Biochemist: The target is a DUF2064 domain-containing protein from Acidimicrobiia, possibly just one domain of it.

Target sequence: MHLTIIAKTPEPGRVKTRLCPPCTAKQAAEIAAAALADTVDAIDATVGVSPWVGLVRRVLLLDGRADEWIPDGYDVVTQRGDGLAERLANGFADLGPGVVVGMDTPVAGRWLGEALRTVAAGCDAIGLASDGGFWVIGLATIDPQVFERIPMGESHTGLAQLRRLHRLCRPVRMLPMTRDLDDVNDLRDHARSDEPGRLATVARSVVDRLG

Starting minibinder, 68 residues: SNYYISPQEMAMHKAGSEWAFRIIDKTKNKMTDDQVKNARKKLKEGLFDKDYFEKAIDILEEVKRLSQ

Modelled complex:
């Protein structure tokens, strides 16, 4: 069983472009890198304790170059396919049953243990995101029909994905909804939060400079 | 009927509806007040339907068309 981050390499101009303006491309990349690092920490904290010790493969399902920034103990798997639906389908086909989480929701990382327990019990897991997508999906069995023609990047993507699991007669547990870091208002909310970690620190610094 | 909507299914319908309301809220400045009111009403009415997801997706597609 795996716990996998689906991510892009955090490079200026390639990530978090909806923050620009008012953020610079470098600031957006720093924010994305901070979010990814906090997500790695959340995964490590989850699988580093009973009952998961030595039982969960940590994976970075990556779009981009796998340079020296790759965290220790992670397998790097290249995303294959055109668009997110195909890349998720191929990712699960390559990795088997497990949990895939985005790089943008480190605050929701405390729910990753519940996602793993749900999949280990033979049940799918899904968490819907406030932008219309989902921040996490866990599959107890692999079936390419799960992602087939799911409309990604739409206001109804999350509901379409949940409907597909229901139509395939797959038991599913819903995890708490999260707020993605998508625009400057999301960034300001992170800057105001009491959340620890690199994302909150970088968000405060960037927001202070936007004035 | 209650026969078709388990407590677990109702929880999924309610979570989906709350989420859909937030999507509508992000779009409402590009819609008339009547369009927003109608979309919200349809979501609430659909909670007890076995085809809730179909109805909710149709509503969000219409919201997208009206905002363009």

What is the site like?

Structural biologist: It spans a target helix carrying L159, L162, R163, H166 and R167, strand residues L128, V172 and M174, and nearby loops. The binder meets it with helices 1 and 3. Every residue we number above 100 is the target's. All structures and outcomes here are computed predictions, untested by experiment.

Biochemist: Each round edits the best design so far, the reference. We begin with E to D at position 54 and E to K at position 61, in helix 3. E54 lies against R163 and forms salt bridges with it and R167; E61 touches and hydrogen-bonds to H156. Should I expect a boost in binding?

Structural biologist: Yes, a large boost is predicted, and both edits carry forward. D54 keeps both salt bridges, K61 touches H156 without the hydrogen bond, and binder L60 gains contact with L159. The shorter acid may let the helix settle closer, but neither edit can be credited alone.

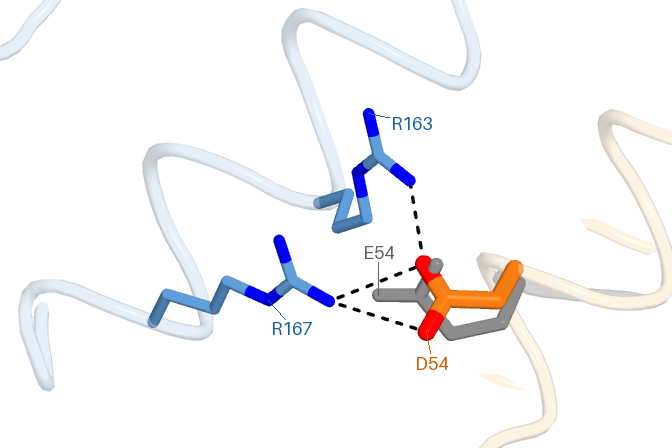
E to D at position 54, with the old side chain gray, the new one orange, and target R163 and R167 blue. Here and below, any dashes link polar atoms that lie close in one sampled model; the text goes by what most predictions agree on, which may be fewer bonds.

Biochemist: Next come A to L at position 15 and F to Y at position 53. A15 touches M174, while F53 rests against L159, L162, R163 and H166. Is this variant worse at binding than the reference?

Structural biologist: Yes, it is predicted to be worse, so the reference stays. Both new residues keep the same partners, so the contacts don't explain the decline or show which edit causes it.

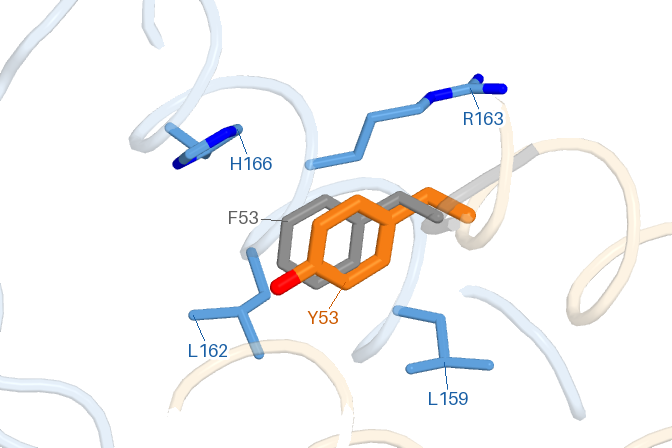
F to Y at position 53, beside target L159, L162, R163 and H166.

Biochemist: In helix 1, M12 nestles against L162, H166 and V172. Is this a worse binder after M to K at position 12?

Structural biologist: Yes, modelled binding is far worse, and the edit is dropped. K12 retains only V172, although binder I23 picks up D131. A charged tip probably suits this largely hydrophobic patch poorly, since burying it means shedding water.

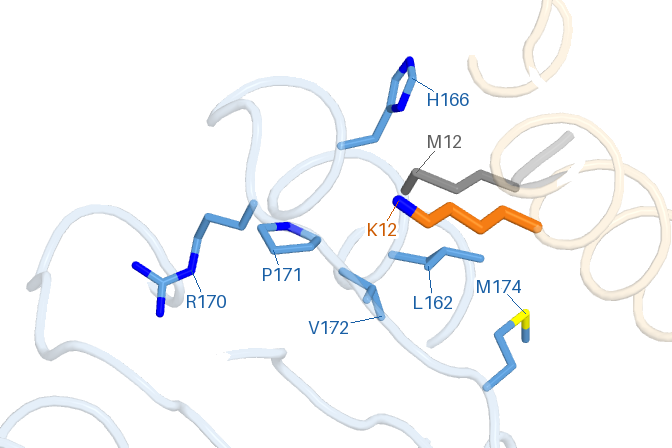
M to K at position 12, with target residues including L162, H166 and V172.

Biochemist: N29, in a binder loop, makes no lasting target contact. Predict how N to G at position 29 affects complex formation.

Structural biologist: Complex formation is predicted to be favoured, and this becomes the reference. G29 also stays clear of the target, while binder W19 gains packing against A129. Glycine may permit a more comfortable loop conformation, an indirect effect.

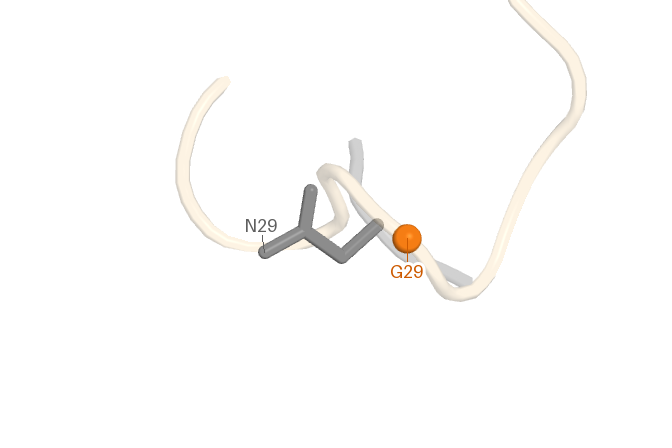
N to G at position 29, with the old binder laid onto the new pose and no target residue close enough to draw.

Biochemist: W19 in helix 1 touches L128, A129, G132, H156, G158, L159 and M177, and hydrogen-bonds to the A129 backbone. Should I expect W to Q at position 19 to boost binding?

Structural biologist: Yes, a large boost is expected, and Q19 joins the reference. It touches L128, G132 and M177 and hydrogen-bonds to the backbone of A129, G132 and G133. An amide both donates and accepts hydrogen bonds, which likely suits this loop better than a bulky indole. Elsewhere, binder Q8 gains P171 and a hydrogen bond to the V172 backbone, and M12 gains contact with L162, while I23 and K26 let go of S130.

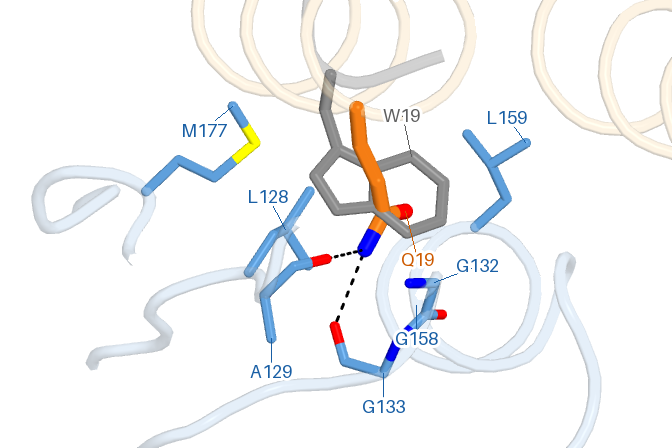
W to Q at position 19, with target residues including L128, A129, G132, G133 and M177.

Biochemist: This round pairs A to E at position 11 with F to R at position 21. A11 just grazes M174, and F21 has no stable target partner. Is the variant worse at binding than the reference?

Structural biologist: Yes, far worse in the prediction, so neither is kept. Neither new residue holds onto the target, the binder shifts, and its Q19, I57 and L60 lose M177, R163 and L159 respectively. The new charges might disturb the binder's own packing, though their effects can't be separated.

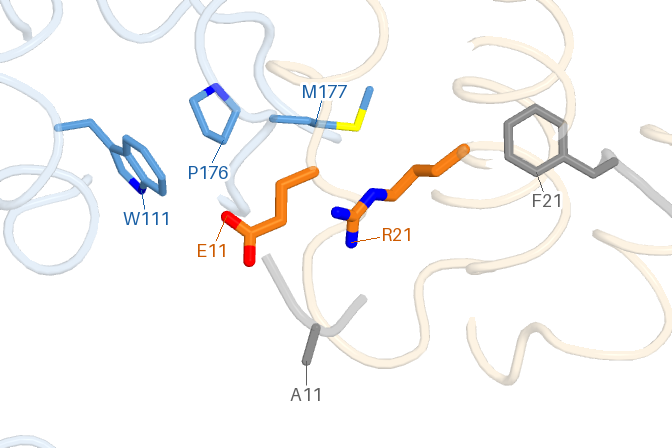
A to E at position 11 and F to R at position 21, with the old binder laid onto the new pose, near target W111, P176 and M177.

Biochemist: Binder D54 pairs with R163 and R167. Does the design bind worse after D to L at position 54?

Structural biologist: Yes, computed binding is far worse, so D54 stays. Leucine leans on R163 but forms neither salt bridge. Both glutamate and aspartate form them, suggesting that these arginines need a negative partner.

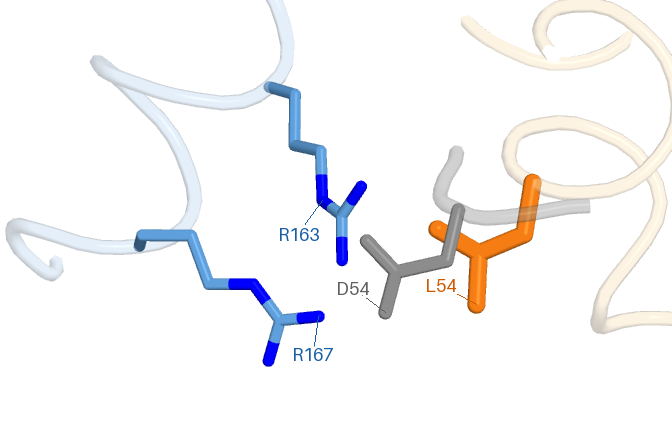
D to L at position 54, beside target R163 and R167.

Biochemist: K44 in helix 2 has no persistent target contact. What do you predict for complex formation with K to D at position 44?

Structural biologist: It is predicted to be essentially unaffected, and the reference stands. D44 is also off the interface, which probably makes the charge reversal tolerable.

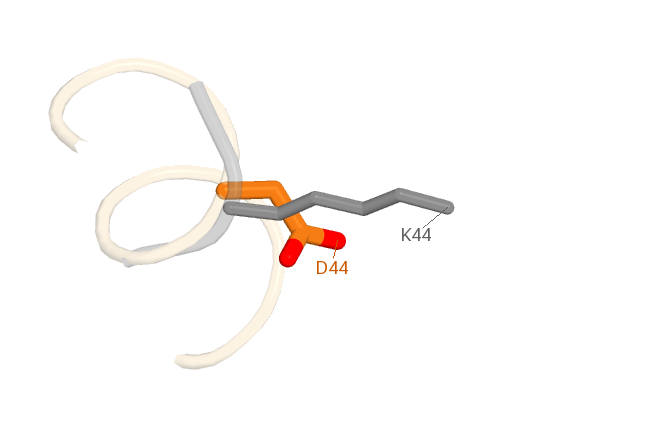
K to D at position 44, with no target residue close enough to draw.

Biochemist: Back to binder A15, against M174. Should I expect A to E at position 15 to boost binding?

Structural biologist: No, expect little change, so alanine remains. E15 still touches M174, perhaps through its methylene groups, leaving the charge in water.

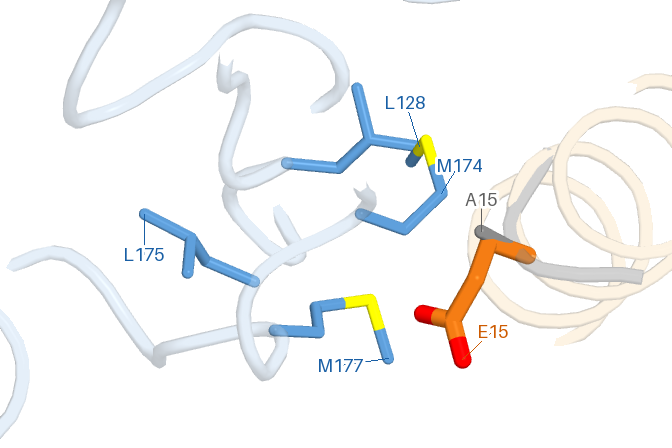
A to E at position 15, near target L128, M174, L175 and M177.

Biochemist: R22 in helix 1 lies against M177. Is the variant with R to K at position 22 worse at binding?

Structural biologist: No, it is predicted to be equivalent, and the reference keeps arginine. K22 holds M177 and adds S130; either long, positive side chain seems adequate.

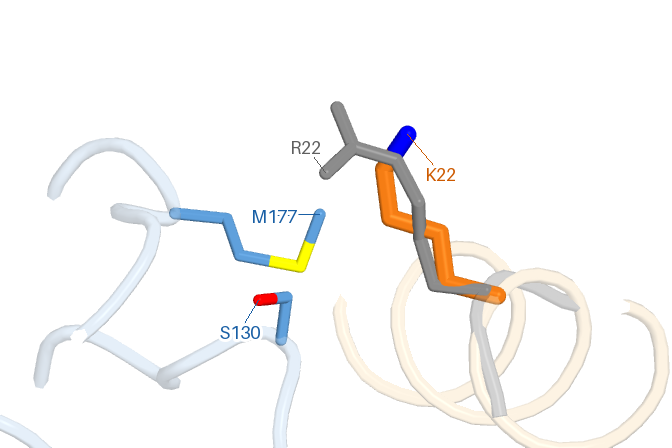
R to K at position 22, beside target S130 and M177.

Biochemist: Binder E18 also touches M177. Is this a worse binder after E to I at position 18?

Structural biologist: Yes, it is modelled to bind far worse, so E18 stays. I18 still touches M177. Binder R22 gains S130 and F53 gains L159, but Q8 loses P171, A56 loses L159, and E9 loses its hydrogen bond to H166. A branched hydrophobic residue may alter how helix 1 sits.

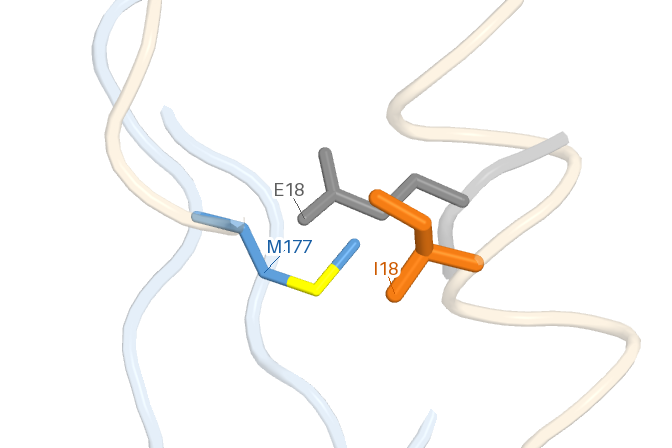
E to I at position 18, beside target M177.

Biochemist: Binder E9 both touches and hydrogen-bonds to H166. Predict the effect of E to L at position 9 on complex formation.

Structural biologist: It is predicted to leave complex formation about the same, and isn't carried forward. L9 touches H166 without the hydrogen bond, and binder M12 loses H166. That bond appears dispensable.

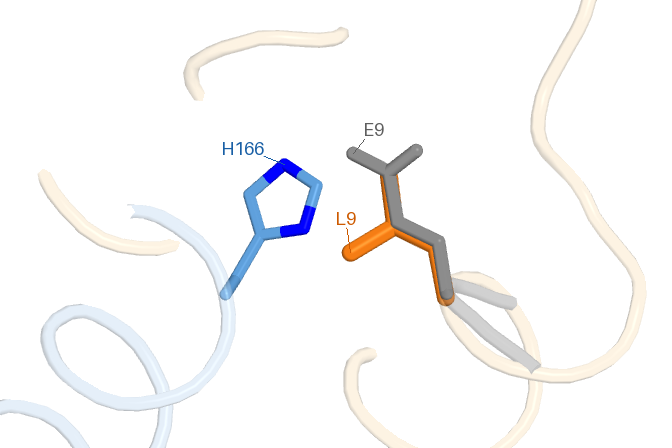
E to L at position 9, beside target H166.

Biochemist: Binder K61 rests on H156. Should I expect K to H at position 61 to boost binding?

Structural biologist: No, expect a large decline; lysine stays. The variant can't be placed reliably on the target, so there are no trustworthy contacts to explain it.

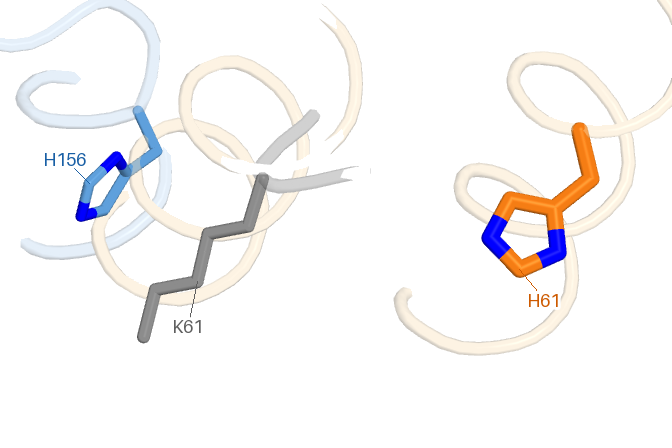
K to H at position 61, with the variant laid onto the earlier design's pose beside target H156.

Biochemist: Q8 in helix 1 touches P171 and V172 and hydrogen-bonds to the V172 backbone. Is the variant with Q to E at position 8 worse at binding?

Structural biologist: No, it is computed to be about equivalent, leaving the reference unchanged. E8 keeps no regular target contact, so those interactions probably contribute little.

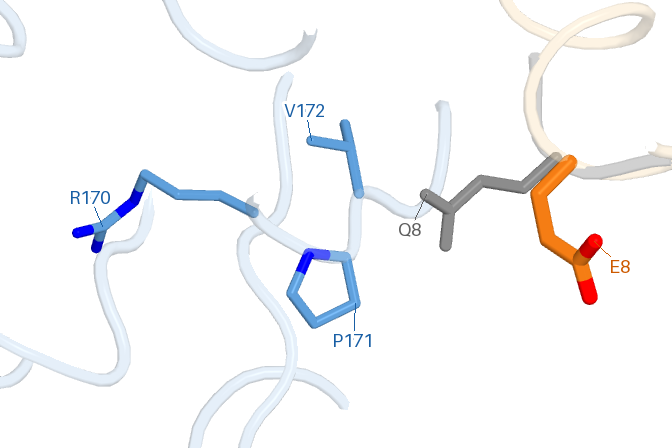
Q to E at position 8, near target R170, P171 and V172.

Biochemist: A56 in helix 3 sits against L159. Does the design bind worse after A to L at position 56?

Structural biologist: Yes, predicted binding is far worse, and the edit is dropped. L56 still meets L159, but the binder moves and its E9 loses the hydrogen bond to H166. Leucine probably needs more room than this spot offers.

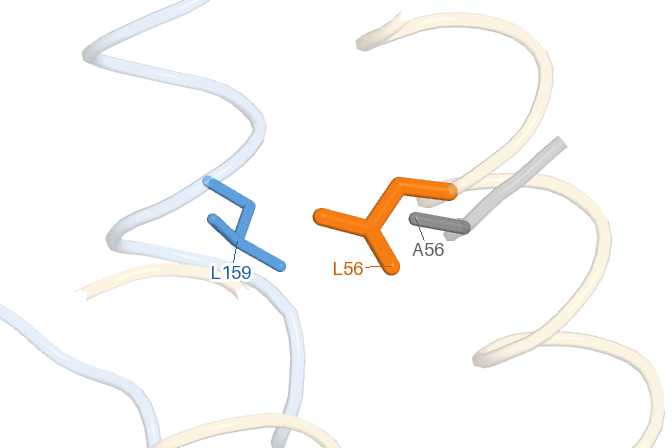
A to L at position 56, beside target L159.

Biochemist: Which design is best overall?

Structural biologist: The one with E to D at position 54, E to K at position 61, N to G at position 29 and W to Q at position 19. It is predicted to bind far better than the start, with a confidently modelled interface.

Final sequence: SNYYISPQEMAMHKAGSEQAFRIIDKTKGKMTDDQVKNARKKLKEGLFDKDYFDKAIDILKEVKRLSQ

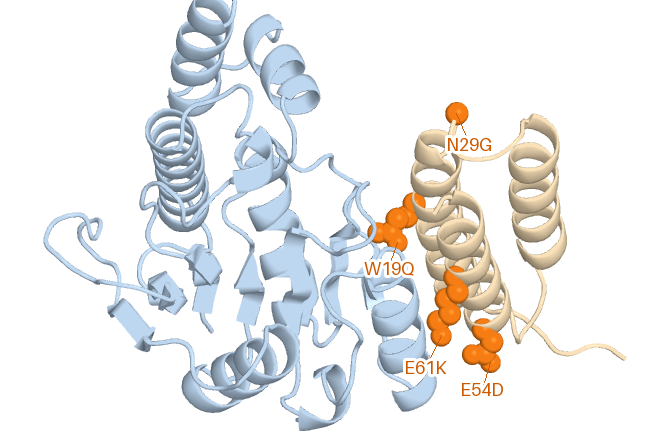
The whole final complex, with the target pale blue, the binder pale orange, and side chains that differ from the start as orange spheres.

Biochemist: So what does this target want from a binder?

Structural biologist: On helix 1, the predictions favour hydrophobic M12 against L162 and V172, and an amide at position 19 to hydrogen-bond with the target's loop backbone. On helix 3, they favour an acid at 54 for R163 and R167, and a small residue at 56 against L159. Around these, F53, I57 and L60 supply hydrophobic packing, K61 rests on H156, and K64 pairs with E154, though 57, 60 and 64 are never varied. Glycine is preferred to asparagine at loop position 29.

Positions 8, 9, 15, 22 and 44 tolerate the single edits tried. The predictions argue against lysine at 12, tryptophan at 19, isoleucine at 18, leucine at 54 or 56, and histidine at 61, as well as the pairs L15 with Y53 and E11 with R21. Overall, they favour matching each patch's chemistry and available space over adding bulk.